Interviewer: A tyrosine sits in a loop of our target, a thioredoxin family protein from Gracilibacillus. The target sequence is: MEDQRIDVYISDNNTECERLVDFLQEADISFTLKNTTENKQHLTDLQKNNIYLTPAIIIDDHYQVIGFQPDKIRRFLRK

The starting minibinder is: SSSSVEEALALFKKKLSKIKGDQGIDIYDQLLFLAEKGASADELIKVFRTAVRQQRALQNLEDEEEEED

Structure prediction before any mutation:
């Protein structure tokens, strides 16, 4: 099985986060949701990666997409 | 240190309120979190600059997509 690890970071104050989640759900992509408003440790994790916006995606603990950028996200997805 | 941090946060909030949508709020929340963890005003200024650069890069991509239609 070739499952990618997809971590999606969101906050409650940013409606762009819904656009990213909707995009991934419509594409039938499994992901782990990390809400920075509910757990501030997720903010620490983002900041260690020099990411200061939500939504953000980290794929396979390596590829990073800041903001809702569907064309860039598709480039890192398998299939 | 608290006075200069408070002054920096107030200036950041004013500048960030000019960003349309929710991204300014998101950036301000990250700056506030860092200040609560003890970041200096100088550290906050560096993060502010990086965050605004990230936001402007994203805004520029959205503007280009609208024009390419």
């Amino acid at each position: 099985m070739e499952d990618q690890r997809i971590d999606v970071y969101i906050s409650d104050n940013n409606t762009e986060c819904e656009r990213l989640v909707d995009f991934l759900q419509e594409a039938d992509i499994s992901f782990t949701l990390k809400n920075t408003t509910e757990n501030k440790q997720h903010l620490t994790d983002l900041q260690k990666n020099n990411i200061y916006l939500t939504p953000a995606i980290i794929i396979d603990d390596h590829y990073q997409v800041i903001g809702f950028q569907p064309d860039k996200i598709r480039r890192f997805l398998r299939k | 240190s608290s006075s200069s941090v408070e002054e920096a946060l107030a200036l950041f909030k004013k500048k960030l309120s000019k960003i349309k949508g929710d991204q300014g709020i998101d950036i301000y929340d990250q700056l506030l979190f860092l200040a609560e963890k003890g970041a200096s005003a100088d550290e906050l200024i560096k993060v502010f600059r990086t965050a605004v650069r990230q936001q402007r890069a994203l805004q520029n991509l959205e503007d280009e997509e609208e024009e390419e239609d």

How do they meet?

Designer: Binder helix 3 packs against that tyrosine, Y52, and neighbouring L53, while helix 2 stretches from the target's N14 to Q47. All structures and binding outcomes here are computational estimates, and none has been measured.

Interviewer: Each design alters the parent, the best binder so far. What about F33H with L61A?

Designer: Predicted affinity holds level. Histidine keeps phenylalanine's packing on target K40 and L43 and adds a hydrogen bond to T44. Position 61 only grazes target Q69 either way.

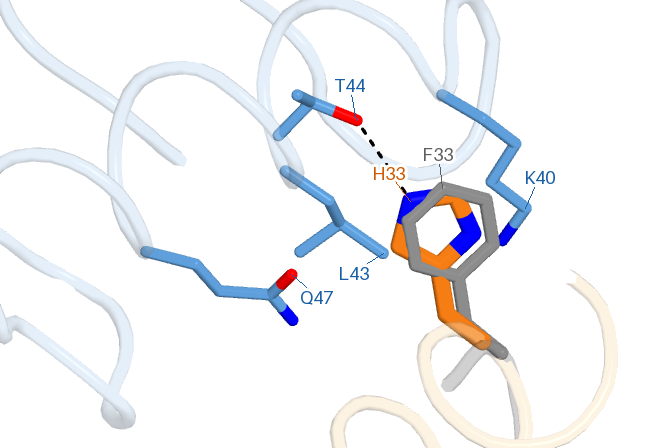
F33H beside target K40, L43 and T44, with the old side chain gray, the new orange and target residues blue. Here and below, any dashes link polar atoms that lie close in one sampled model; the text follows the consensus of the predictions, so the two can differ.

Interviewer: T50I and Q54V?

Designer: The modelled interface deteriorates. I50 still lies against target Y52, but valine cannot make glutamine's hydrogen bonds to the target backbone at N50 and Y52, a likely cost.

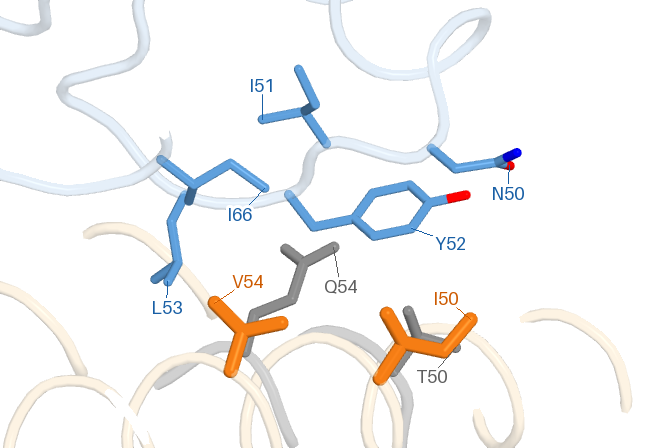
Q54V and T50I near target N50, Y52 and L53.

Interviewer: Q23R and Q30S?

Designer: Predicted affinity increases, making this the parent. Where Q23 hardly reached the target, arginine forms a salt bridge with E16 and packs on L53. S30 gives up glutamine's contacts with target L43 and Y52, bonding to Q47 through its own backbone. The charge pair may outweigh those losses.

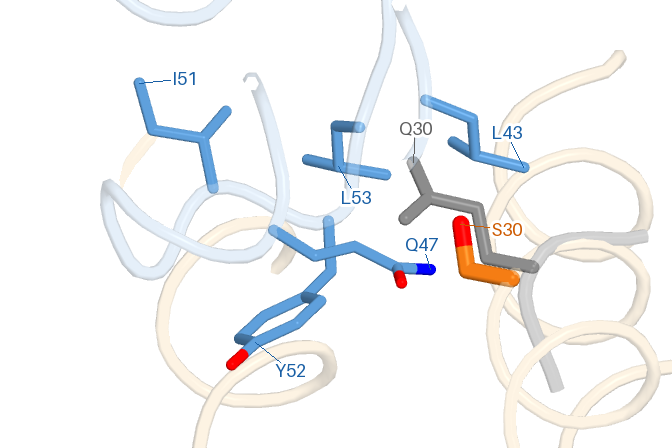
Q30S near target L43, Q47 and Y52.

Interviewer: D26R, S30A and A51M?

Designer: That ranks far worse. D26 hydrogen-bonds to target S11, N14 and T54; arginine reaches N13 and N14 instead, perhaps too long for that polar niche. A30 loses the bond to target Q47, while M51 stays on Y52.

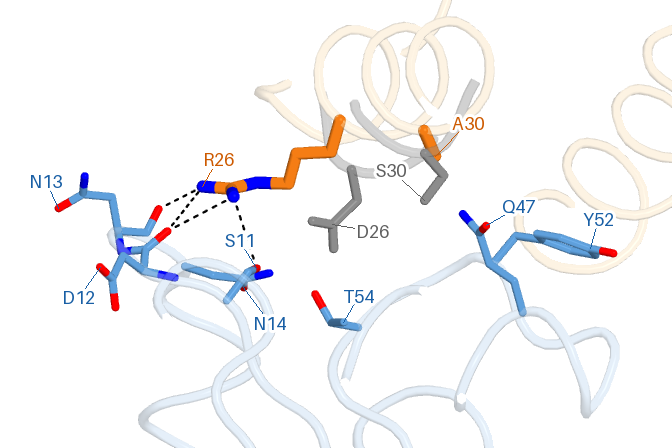
D26R and S30A with target N13, N14, Q47 and T54.

Interviewer: S30M, V47L and E62R?

Designer: They are expected to hurt, although M30 packs on target L43, L46 and Y52, L47 stays on Y52, and R62 turns repulsion from E16 into a salt bridge. Binder D22 and D26 lose backbone bonds to target T15 and T54, so the added bulk may unseat helix 2.

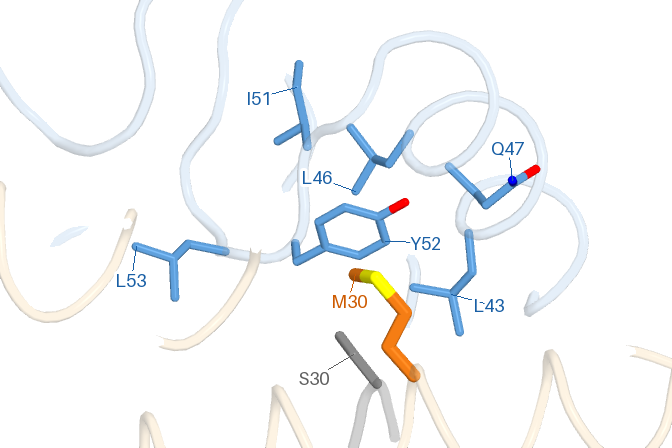
S30M among target L43, L46 and Y52.

Interviewer: R23V and L61I?

Designer: Predicted affinity decreases. Valine still touches target L53, but the salt bridge to E16 goes, as does binder I27's packing on L53. Position 61 remains peripheral, which points to the arginine.

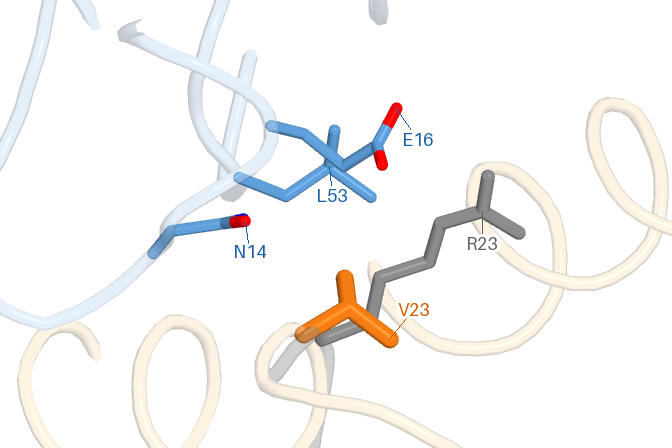
R23V beside target E16 and L53.

Interviewer: F33L, K37Y and L61Y?

Designer: The ranking barely moves. Leucine retains only target L43 from phenylalanine's broad contact, Y37 merely brushes T44, and Y61 gains packing on Q69 and P70. Gain and loss may cancel.

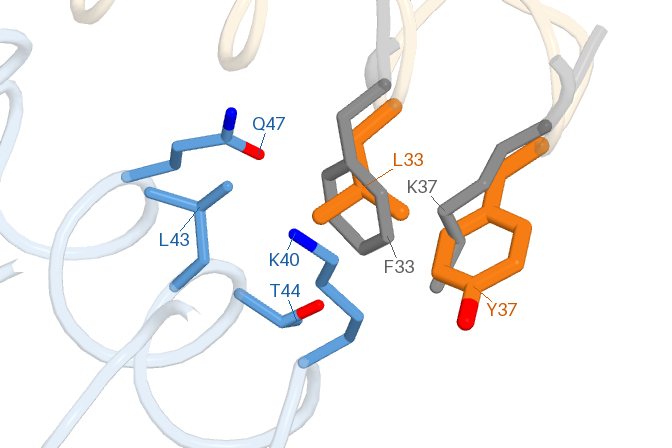
F33L and K37Y near target K40, L43 and T44.

Interviewer: D22E and I27Q?

Designer: The pair comes out far behind in the prediction. E22 still bonds to target T15, now through the threonine's side chain. Q27 puts a polar amide where isoleucine met target L53, probably a poor match for leucine, and binder A51 leaves Y52.

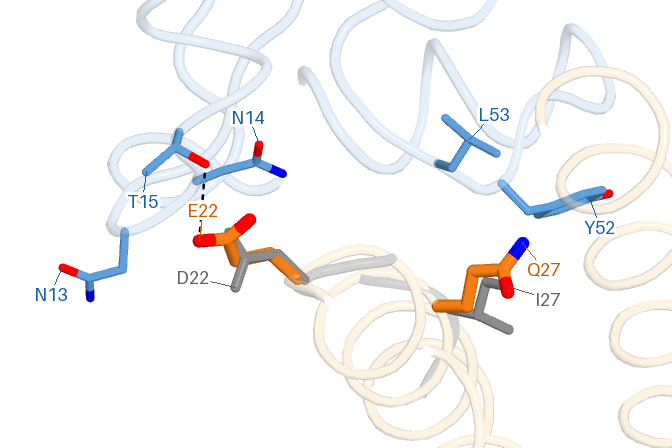
D22E and I27Q near target T15, Y52 and L53.

Interviewer: I27E and K37M?

Designer: Predicted affinity decreases sharply. E27 presses a charge against target Y52 and L53, and the binder loses its bond to T15 and its bridge to E16. M37 gives up only a faint contact, so I suspect the cost of stripping water from glutamate.

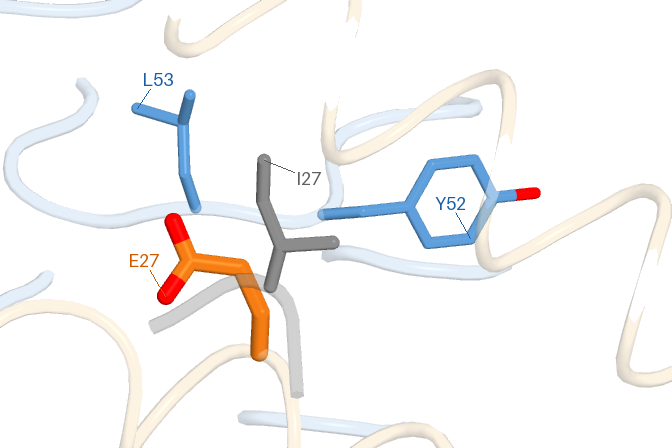
I27E against target Y52 and L53.

Interviewer: V47A, Q54V and L58A?

Designer: This ranks worse. A47 still reaches target Y52, but V54 forfeits the bonds to the loop backbone, and A58 largely withdraws from target I66, G67 and Q69. Either loss could matter.

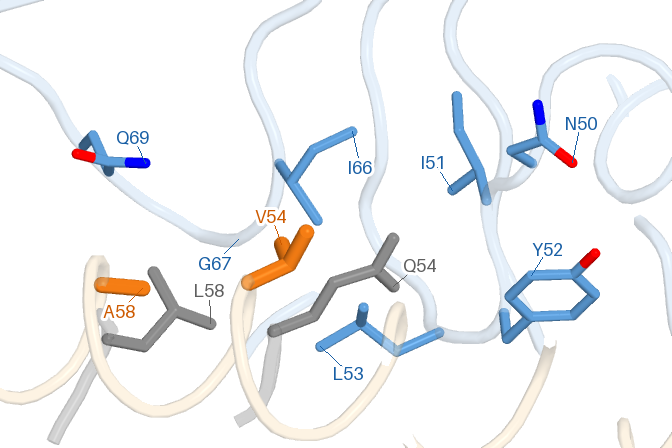
Q54V and L58A with target N50, Y52, I66 and Q69.

Interviewer: D22T, T50N and A51F?

Designer: The modelled interface deteriorates greatly. T22 loses the bond to target T15. N50 in the binder bonds to target Y52 and F51 covers Y52 and L53, but the binder shifts, pulling I27 off L53. The large ring may act as a wedge.

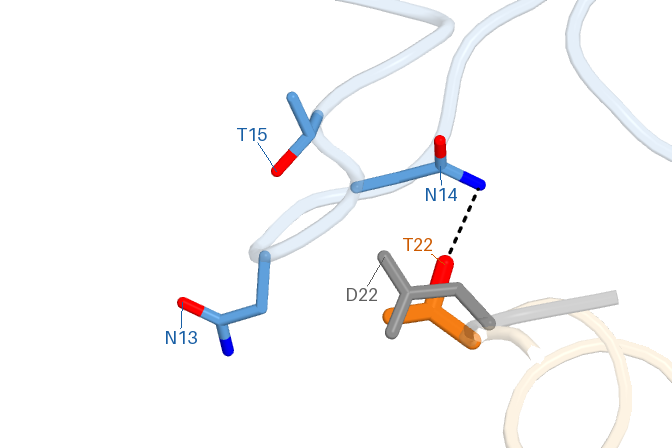
D22T beside target N13, N14 and T15.

Interviewer: D22E and D26S?

Designer: These are expected to help, and both carry forward. The longer E22 bonds to both side chain and backbone of target T15. S26 drops aspartate's bonds to target S11 and N14, keeps those to T54 and packs on L53, while binder S30 settles against Y52. Since D22E can be accommodated, I27Q looks the likelier cause of the earlier drop.

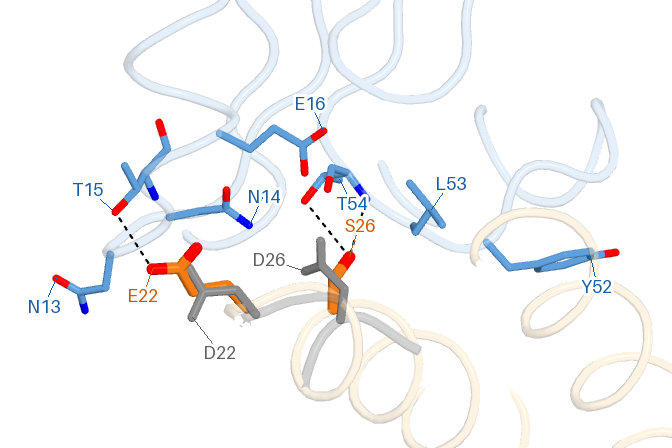
D26S and D22E with target T15, L53 and T54.

Interviewer: T50S, Q54L and E62F?

Designer: Predicted affinity decreases. S50 lets go of target Y52, and F62 replaces a like-charge encounter with packing on E16. L54 packs on target L53 and I66 but, like valine, cannot bond to the loop backbone, which probably matters more.

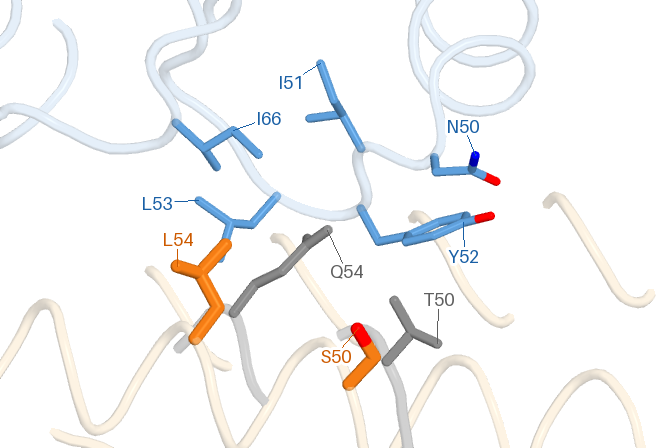
Q54L and T50S near target N50, Y52 and I66.

Interviewer: E22T and F33D?

Designer: They come out behind in the prediction. Threonine loses the bonds to target T15, and binder S26 loses its hold on T54. D33 keeps target L43 but not K40 or T44. Both ends of helix 2 appear to loosen.

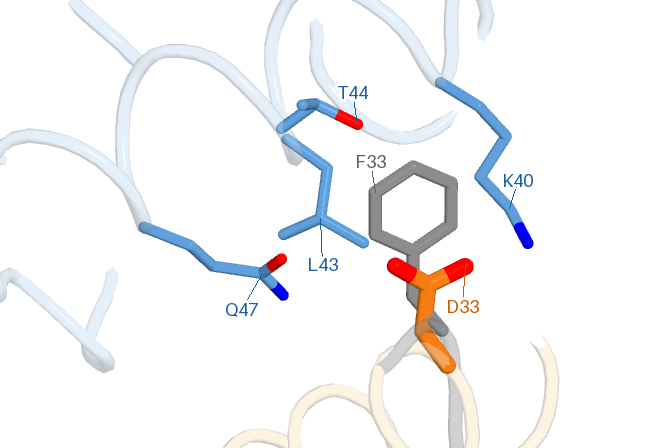
F33D near target K40, L43 and T44.

Interviewer: R23H, D29L and S30A?

Designer: The design ranks worse. Histidine offers target E16 a hydrogen bond in place of the salt bridge, presumably a weaker link. A30 loses serine's bond and packing with target Y52, and L29 loses a marginal contact with L43.

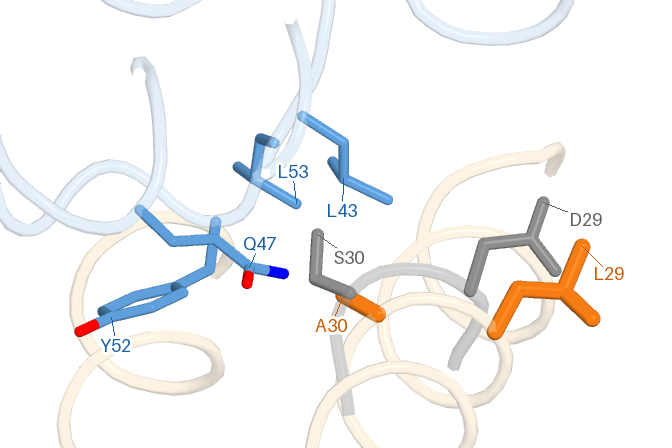
S30A and D29L near target L43, Q47 and Y52.

Interviewer: E22D, F33Y and K37S?

Designer: Predicted affinity is essentially unchanged. D22 keeps the backbone bond to target T15 but loses the side-chain one, while Y33 adds a bond to T44, possibly compensating. S37 is out of contact.

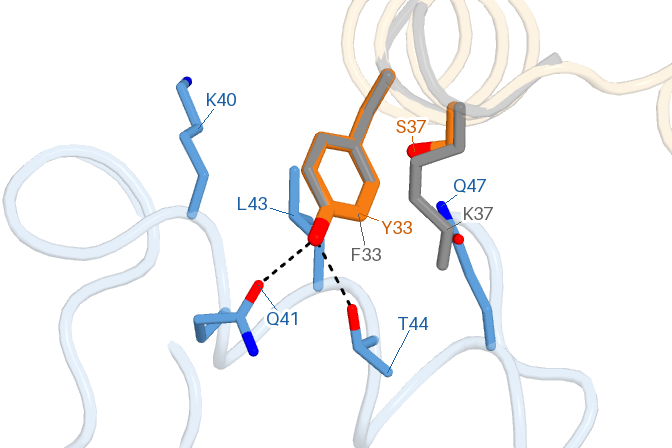
F33Y and K37S near target K40, L43 and T44.

Interviewer: S26T with F33Y?

Designer: It ties with the parent in the prediction. T26 packs on target L53 and T54 without serine's hydrogen bonds, while Y33 bonds to T44 and the backbone of K40. Again the changes may offset each other.

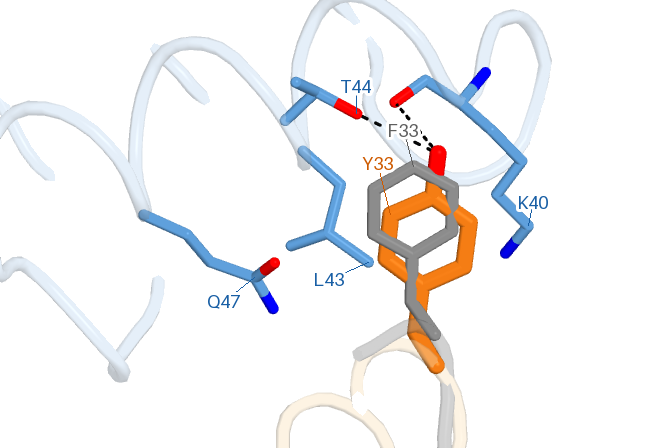
F33Y beside target K40, L43 and T44.

Interviewer: F33H, T50V and Q55E?

Designer: The modelled interface improves, giving a new parent. H33 keeps the packing on target K40 and L43 while bonding to T44 and the K40 backbone. V50 replaces threonine with a wholly nonpolar surface against target Y52, and position 55 still only skims L53. F33H appeared earlier without a gain, so the credit stays with the group.

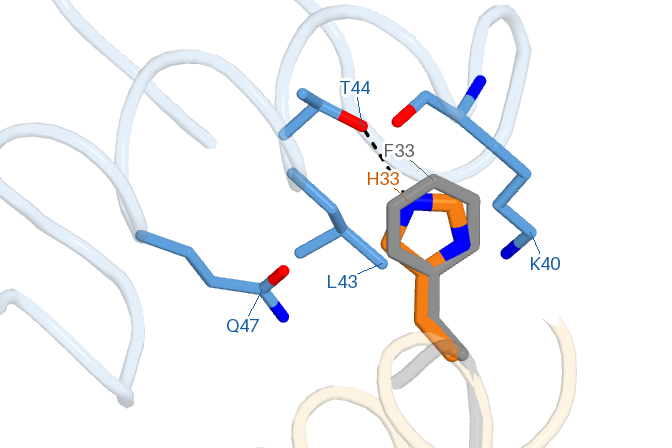
F33H against target K40, L43 and T44.

Interviewer: D29E and E65L?

Designer: They make no real difference in the prediction. Position 29 stays at the fringe of target L43, and position 65 has no lasting contact before or after. The parent stands.

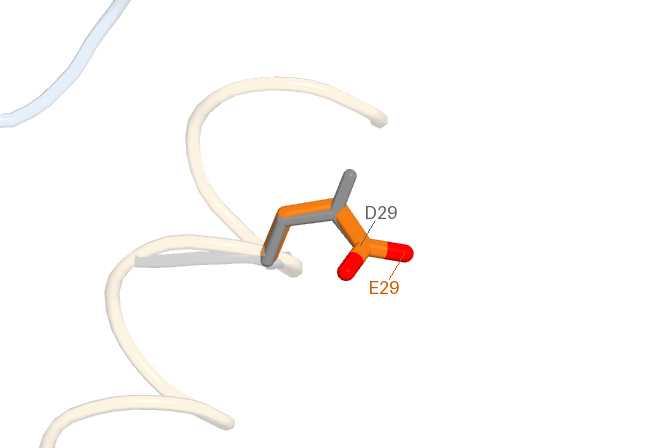
D29E, with no target residue close enough to draw.

Interviewer: Which design is best overall?

Designer: The one carrying D22E, Q23R, D26S, Q30S, F33H, T50V and Q55E. It ranks far better than the start, with a confidently predicted interface. Its sequence is: SSSSVEEALALFKKKLSKIKGERGISIYDSLLHLAEKGASADELIKVFRVAVRQERALQNLEDEEEEED

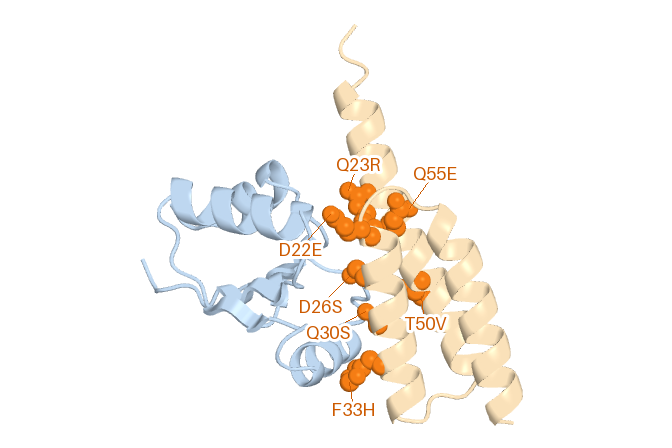
The final complex, with the target pale blue, the binder pale orange and side chains that differ from the start as orange spheres.

Interviewer: What does this target want from a binder?

Designer: The predictions favor nonpolar cover for target Y52 and L53, supplied by binder I27, V47, V50, A51 and L58, with glutamine at 54 bonding to the loop backbone. Along helix 2 they favor an acid at 22 for target T15, arginine at 23 for E16, small polar residues at 26 and 30, and a ring at 33 that can both pack and hydrogen-bond near K40, L43 and T44. Binder positions 29, 61 and 65 seem tolerant.

Though substitutions always came in groups, the predictions argue against polar or charged side chains at 27, hydrophobic ones at 54, threonine at 22, and added bulk at 26, 30 or 51.